# Mutations in a minibinder against ribosomal protein uL23

The target was large ribosomal subunit protein uL23 from Pseudomonadota.

Target sequence: MNQERLYKVLVGPVISEKSTMLAEKHNQVSFVVAPTATKTEVKAAVELLFKVQVSAVQILNLKGKQKRFGRFMGKRNDVRKAIVTLPQGTEINFAQEVK

Starting binder sequence: SRGIRIGRRIMRAAIRRAHRAKTRGLAMQYLFAAMLRMLRRGVSPREAIRVFEEAAREHPKHRESLEHYARILRKAEQ

Co-folded model of the target and the binder:
Amino acid sequence: MNQERLYKVLVGPVISEKSTMLAEKHNQVSFVVAPTATKTEVKAAVELLFKVQVSAVQILNLKGKQKRFGRFMGKRNDVRKAIVTLPQGTEINFAQEVK
Amino acid sequence: SRGIRIGRRIMRAAIRRAHRAKTRGLAMQYLFAAMLRMLRRGVSPREAIRVFEEAAREHPKHRESLEHYARILRKAEQ
């Protein structure tokens, strides 16, 4: 797997107050990832880009909901998320200040 | 360079969002998103480092966070 693909696997962090609190308390970082990203690709991307070990990766596929807008039908896109667990004592929190 | 221009545009949007963020954690997440977006757009780690360091000088409110992500990018280059 080449470096160009690794940069495209991670779309961005999950931006929410809940995700910042979870990162502080549970050594977990949540990412929005490419729709085709695998656990192995996410692990490799995080390890190579951030030079850390990854303990676990959990993949979530959040289905888009169908919504009615007056006389029109619309559907939001599905979202693929990865929850990345880092070992205890890992110095870097990707989404929060490290002392 | 073209990467620097792309990076600066991404950084300007991220700084606007970080200024409006209700918590420091959210502000940091917007800056982190900017780092990842730069890399996905083909901005090199070296170019991204320069953009983050420039922004740290220009925006003292976020200096520590911006310097933090510059350090992450330097580590990624090694």

Every structure and binding effect described here was predicted by computation rather than measured.

## Step 1: Q29Y/F32V

Q29Y/F32V, both in the binder's second helix, left predicted binding essentially unchanged. Q29 had rested against target I15, T20 and A95 and hydrogen-bonded to the S16 backbone. Tyrosine gave up that bond and A95 but reached target P13 and F94. The smaller V32 kept target P13, F50 and F94 while losing F31. The binder shifted, and its L26 left target S16 and E17. Gains and losses may have cancelled, and the starting design remained the current lead.

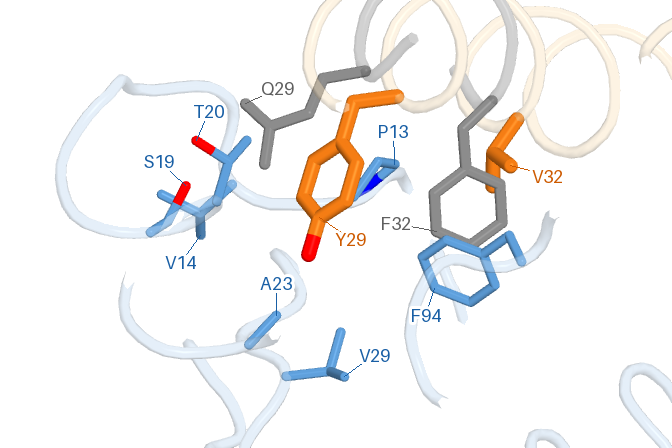
Q29Y/F32V near target P13, T20 and F94, with old side chains in gray, new ones in orange and target residues in blue. Here and below, any dashes link polar atoms that lie close in one sampled model; the description keeps to bonds found in a majority of the models.

## Step 2: G25L/Q29L

G25L/Q29L was predicted to be neutral. Binder G25, also in helix 2, had only grazed target T20 and A95, whereas leucine there met V29, F50, L86 and I92. Position 29 moved from around target I15 and T20 to V29, F31 and F50. The binder had thus docked differently, placing both leucines on a hydrophobic patch without a net advantage. The pair was not kept.

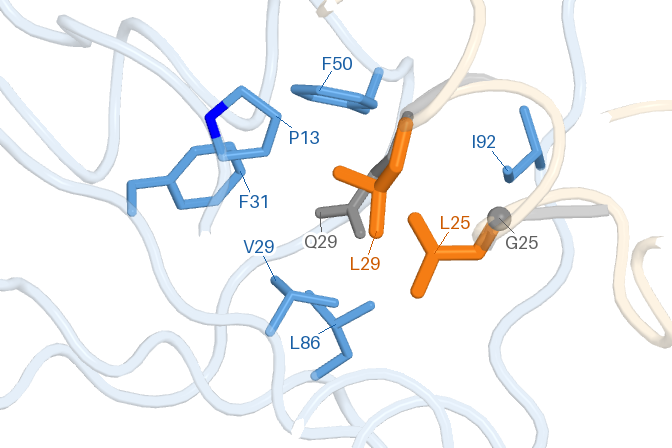
G25L/Q29L near target V29, F31, F50, L86 and I92, with the old binder superimposed on the new pose.

## Step 3: Q29L/K75R

With Q29L/K75R the modelled interaction got stronger, and this design became the current lead. L29 lost the glutamine's hydrogen bond to target S16, kept I15 and T20, and exchanged A95 for F94. In helix 4, K75 had formed a salt bridge with target E91, while arginine only brushed F50 and K51. A better nonpolar fit beside target I15 is a plausible explanation, although neither mutation was tested alone.

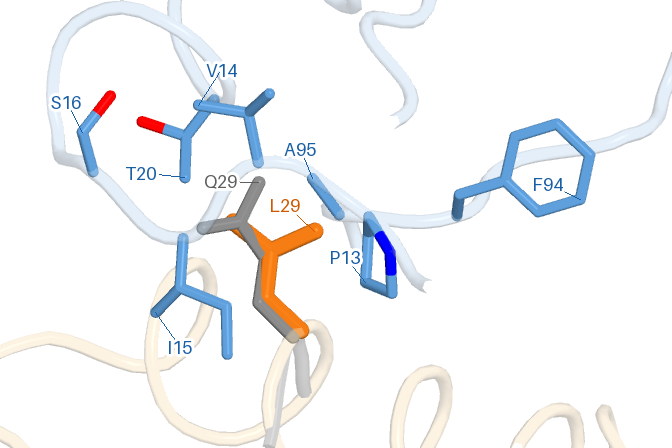
Q29L among target I15, S16, T20, F94 and A95.

## Step 4: K22R/R24L

K22R/R24L was predicted to stabilize the complex and was carried forward. Binder K22, in a loop, had no lasting partner, but arginine formed a salt bridge with target E17. In helix 2, R24L replaced a salt bridge to target E97 with simple packing against the same residue. One charge pair was therefore traded for another. The new one may have been better placed, though the leucine could also have contributed.

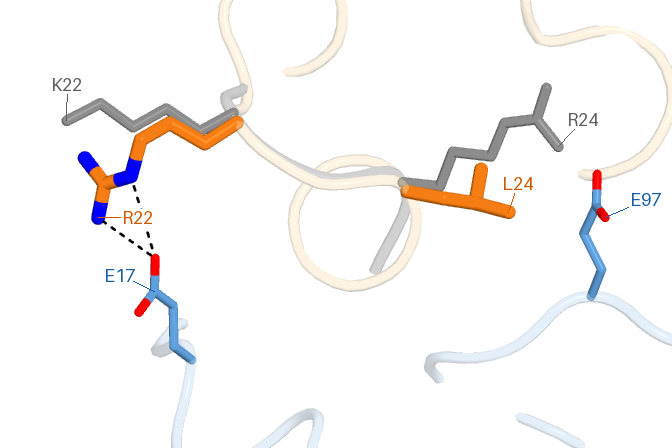
K22R/R24L with target E17 and E97.

## Step 5: Y30V/M35S

Predicted binding was greatly reduced by Y30V/M35S, so the current lead stood. Binder Y30 had lain against target I15, and binder M35 against target F50. Valine made no consistent contact, serine only skimmed target Y7, and the binder adopted another orientation. Shortening both side chains probably deprived helix 2 of hydrophobic support at separate points along its length.

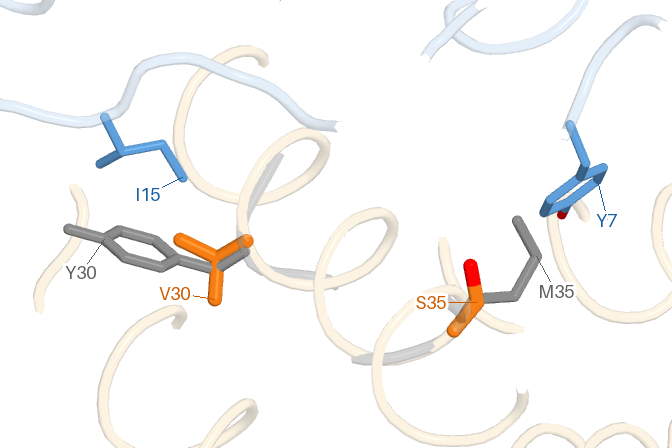
Y30V/M35S with target Y7 and I15, the old binder overlaid on the new pose.

## Step 6: R40M/R75D

R40M/R75D was predicted to be strongly deleterious and was dropped. In the current lead, R40 of helix 2 touched target V11 and hydrogen-bonded to the K8 backbone. Binder R75 by then bonded to the target's K51 backbone and paired with E91. The variant could not be placed reliably, so its contacts were unknown. Methionine lacks arginine's side-chain hydrogen-bond donors, and aspartate might repel target E91; either could have mattered.

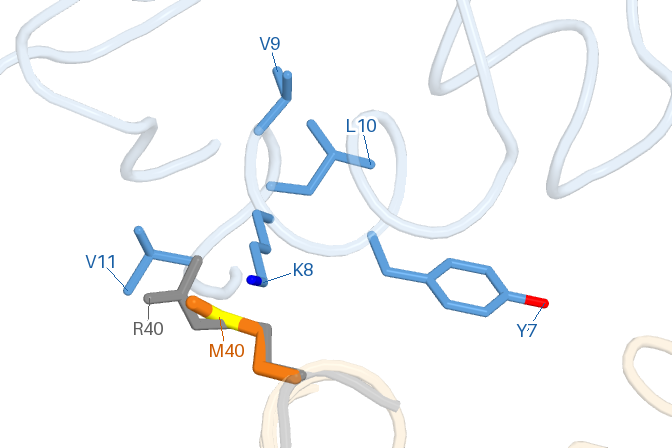
R40M near target K8, L10 and V11, with the variant superimposed on the earlier design's pose.

## Step 7: G25E/F32L

G25E/F32L improved predicted binding and entered the current lead. Where glycine had hardly reached the target, E25 settled against T20, despite lying near the like-charged target E24. L32 retained target P13 and F50 but gave up the phenylalanine's contacts with F31 and F94.

Elsewhere, binder L36 gained target L10 and binder P45 gained target Y7, while binder L26, M28 and R75 lost target E17, Q96 and E91, respectively. These mixed changes did not clearly explain the gain. The smaller leucine may have let the helix seat better.

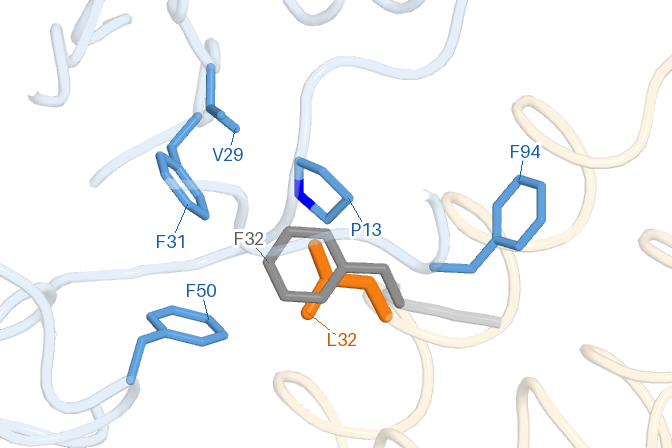
F32L beside target P13, F31, F50 and F94.

## Step 8: E25L/L29I

The modelled interaction got much weaker with E25L/L29I, and neither mutation was retained. Position 25 left target T20 for V29, F50 and L86. Position 29 kept target P13 but traded I15 and T20 for V29 and F50. As in step 2, leucine at 25 came with a different docking arrangement, suggesting attraction to that hydrophobic patch. The earlier move had been predicted to be neutral, so the cost here may have reflected the isoleucine or the loss of a better-fitting arrangement.

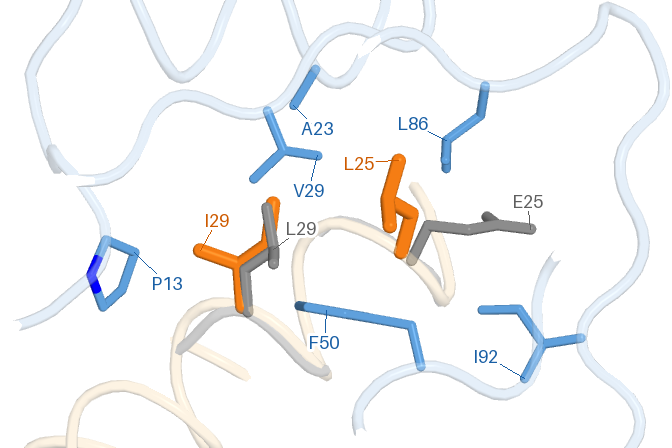
E25L/L29I near target P13, V29, F50 and L86, with the old binder laid over the new pose.

## Step 9: L24M/L29E

L24M/L29E was predicted to destabilize the complex and was set aside. Neither leucine nor methionine at binder position 24 engaged the target consistently at this stage. L29 had covered target P13, I15 and T20, whereas glutamate kept only I15. This made position 29 the likelier cause, since a carboxylate is costly to remove from water against a largely nonpolar surface.

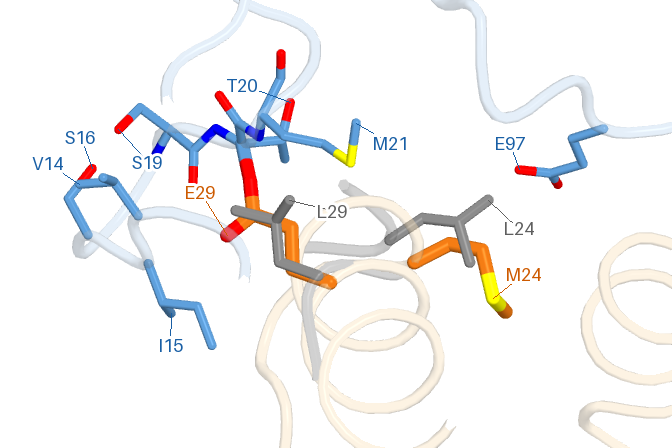
L24M/L29E with target I15, S16, T20 and E97.

## Step 10: L36T/R71E

L36T/R71E sharply reduced predicted binding, leaving the current lead in place. L36, in helix 2, had fitted against target L10, G12 and F31. Threonine kept G12 and hydrogen-bonded to the V11 backbone, but lost L10 and F31. Binder R40 gained a bond to the target's K8 backbone, while binder L29 lost target P13. The new hydrogen bonds apparently could not replace the hydrophobic packing. Position 71, in helix 4, had no persistent contact in either form, though its charge reversal could have acted indirectly.

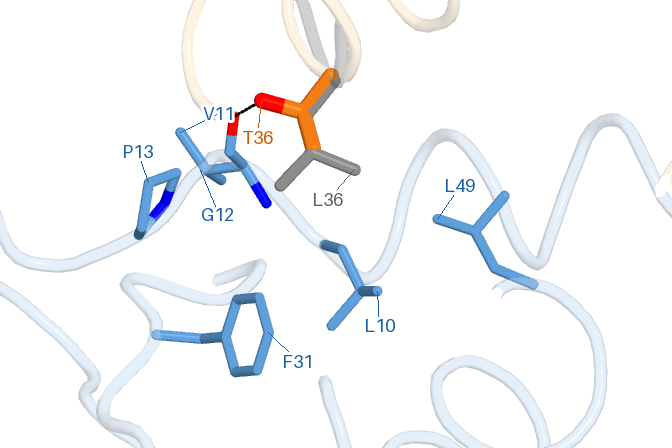
L36T beside target L10, V11, G12 and F31.

## Step 11: L36Y/A76T

A large drop in predicted binding also followed L36Y/A76T, which was discarded. Tyrosine lay against target V11 and G12, without the leucine's hold on L10 and F31. In helix 4, position 76 went from target L49 to Y7. The binder slid, taking its L29 off target P13 and T20 and its L32 off P13. Either larger side chain may have crowded the interface. Together with step 10, this suggested that position 36 suited leucine's shape and nonpolar character.

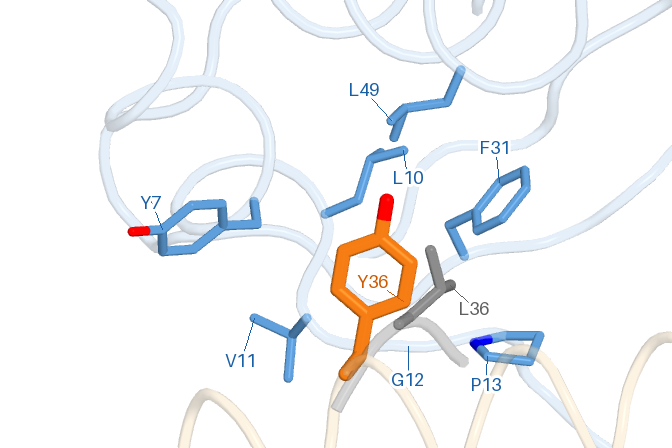
L36Y among target L10, V11, G12, P13 and F31.

## Step 12: E25F/M28V

E25F/M28V was predicted to destabilize the complex severely and was not adopted. F25 abandoned target T20 for A23, V29 and I92. Position 28, also in helix 2, moved from target F94 to F50 and I92. In the shifted complex, binder L29 and L32 found new hydrophobic partners, but binder L29, M35 and L36 lost target T20, F50 and G12, respectively. Once more, a large hydrophobic residue at 25 may have drawn the helix toward target V29.

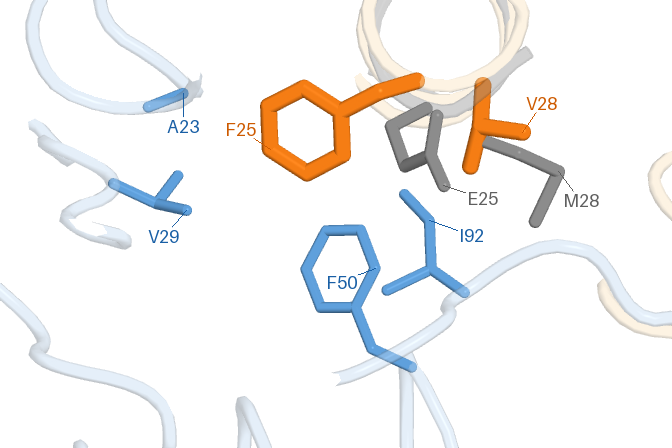
E25F/M28V near target A23, V29, F50 and I92, with the old binder aligned to the new pose.

## Step 13: M28V/R40L

M28V/R40L made the modelled interaction far weaker, and the current lead was retained. V28 kept the methionine's contact with target F94 and added A95. R40 had touched target K8 and V11, but leucine reached only K8. Binder H68 gained target F94, and binder L29 lost target P13. These modest changes did not account well for so large an effect. Losing the long, charged arginine could have mattered, as could introducing valine, which favors helices less than methionine does.

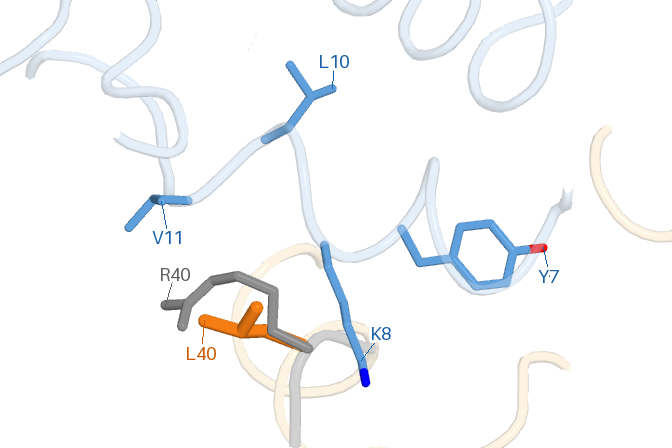
R40L next to target Y7, K8, L10 and V11.

## Step 14: R22L/M28L

R22L/M28L was predicted to be deleterious and went no further. Leucine in the binder's loop removed the salt bridge to target E17 and found no regular partner instead. At position 28, leucine met target A95 and V98 in place of F94. The result was consistent with a useful charge pair at 22, as step 4 had suggested, but the two mutations' effects could not be separated.

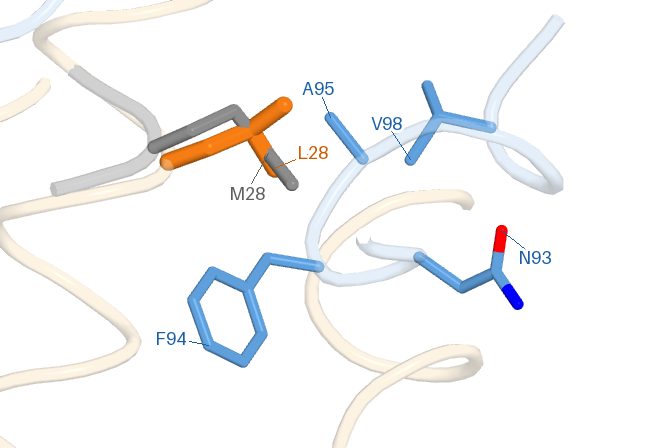
M28L with target N93, F94, A95 and V98.

## Step 15: L32Y/L36R

With L32Y/L36R, predicted binding fell steeply, and the current lead kept both leucines. L32 had sat against target P13 and F50, and L36 against target L10, G12 and F31. No dependable arrangement emerged for the variant. A bulkier, hydroxyl-bearing ring and a positive charge were probably hard to accommodate on this nonpolar surface.

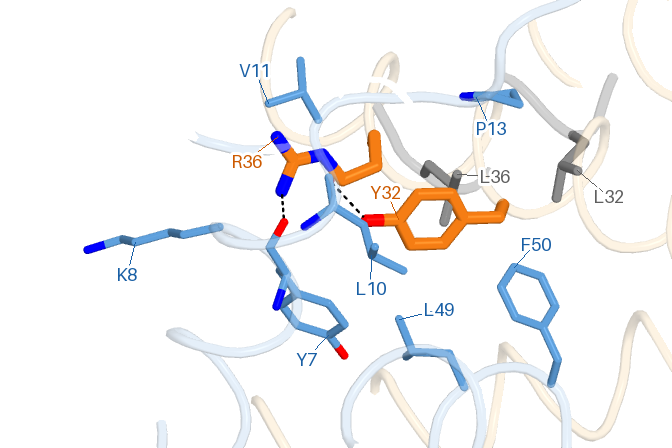
L32Y/L36R near target L10, P13, L49 and F50, with the variant placed on the earlier design's pose.

## Step 16: L24R/H68L

L24R/H68L was predicted to be beneficial and became the current lead. Position 24 returned to its original arginine, with no sustained target contact before or after. In helix 4, H68 had leaned on target N93 and hydrogen-bonded to its backbone; leucine kept the packing without the bond. Binder L26 regained target E17, while binder P45 lost target Y7. The contacts offered no clear cause. Leucine may have suited helix 4 better, and arginine may have suited an exposed site.

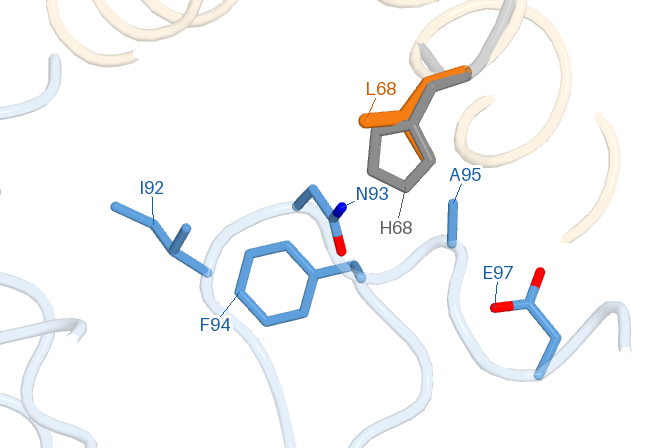
H68L beside target I92, N93 and F94.

## The design with K22R/G25E/Q29L/F32L/H68L/K75R

The design from step 16 was the best overall, with a confidently modelled interface and predicted binding much improved over the start.

Final binder sequence: SRGIRIGRRIMRAAIRRAHRARTRELAMLYLLAAMLRMLRRGVSPREAIRVFEEAAREHPKHRESLELYARILRRAEQ

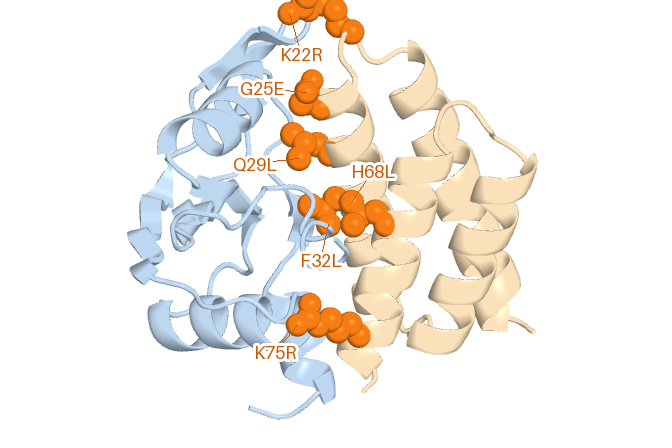
The whole final complex, with the target in pale blue, the binder in pale orange and side chains that differ from the start as orange spheres.

## What the predictions favored against uL23

The predictions favored a hydrophobic face on binder helix 2. Leucines at 29, 32 and 36 formed its center: the first on target P13, I15 and T20, the second on P13 and F50, and the third on G12 and F31. Around them, binder L26 and Y30 covered target I15, while binder A33, M35 and L39 met target P13, F50 and the Y7 and L49 pair, respectively. Helix 4 added L68, I72, R75 and A76 against target N93, F50, K51 and L49, in that order.

At the edges, the favored designs had arginine at 22 to pair with target E17 and arginine at 40 beside target K8 and V11. Glutamate was accommodated at 25, whereas leucine or phenylalanine there always came with a displaced binder.

The predictions disfavored variants that put charge at 29 or 36, placed threonine or tyrosine at 36, shortened Y30 and M35, or replaced M28 or R40. Extra hydrogen bonds did not appear to compensate for lost nonpolar packing. Because every step paired two mutations, these preferences for individual positions remain inferences.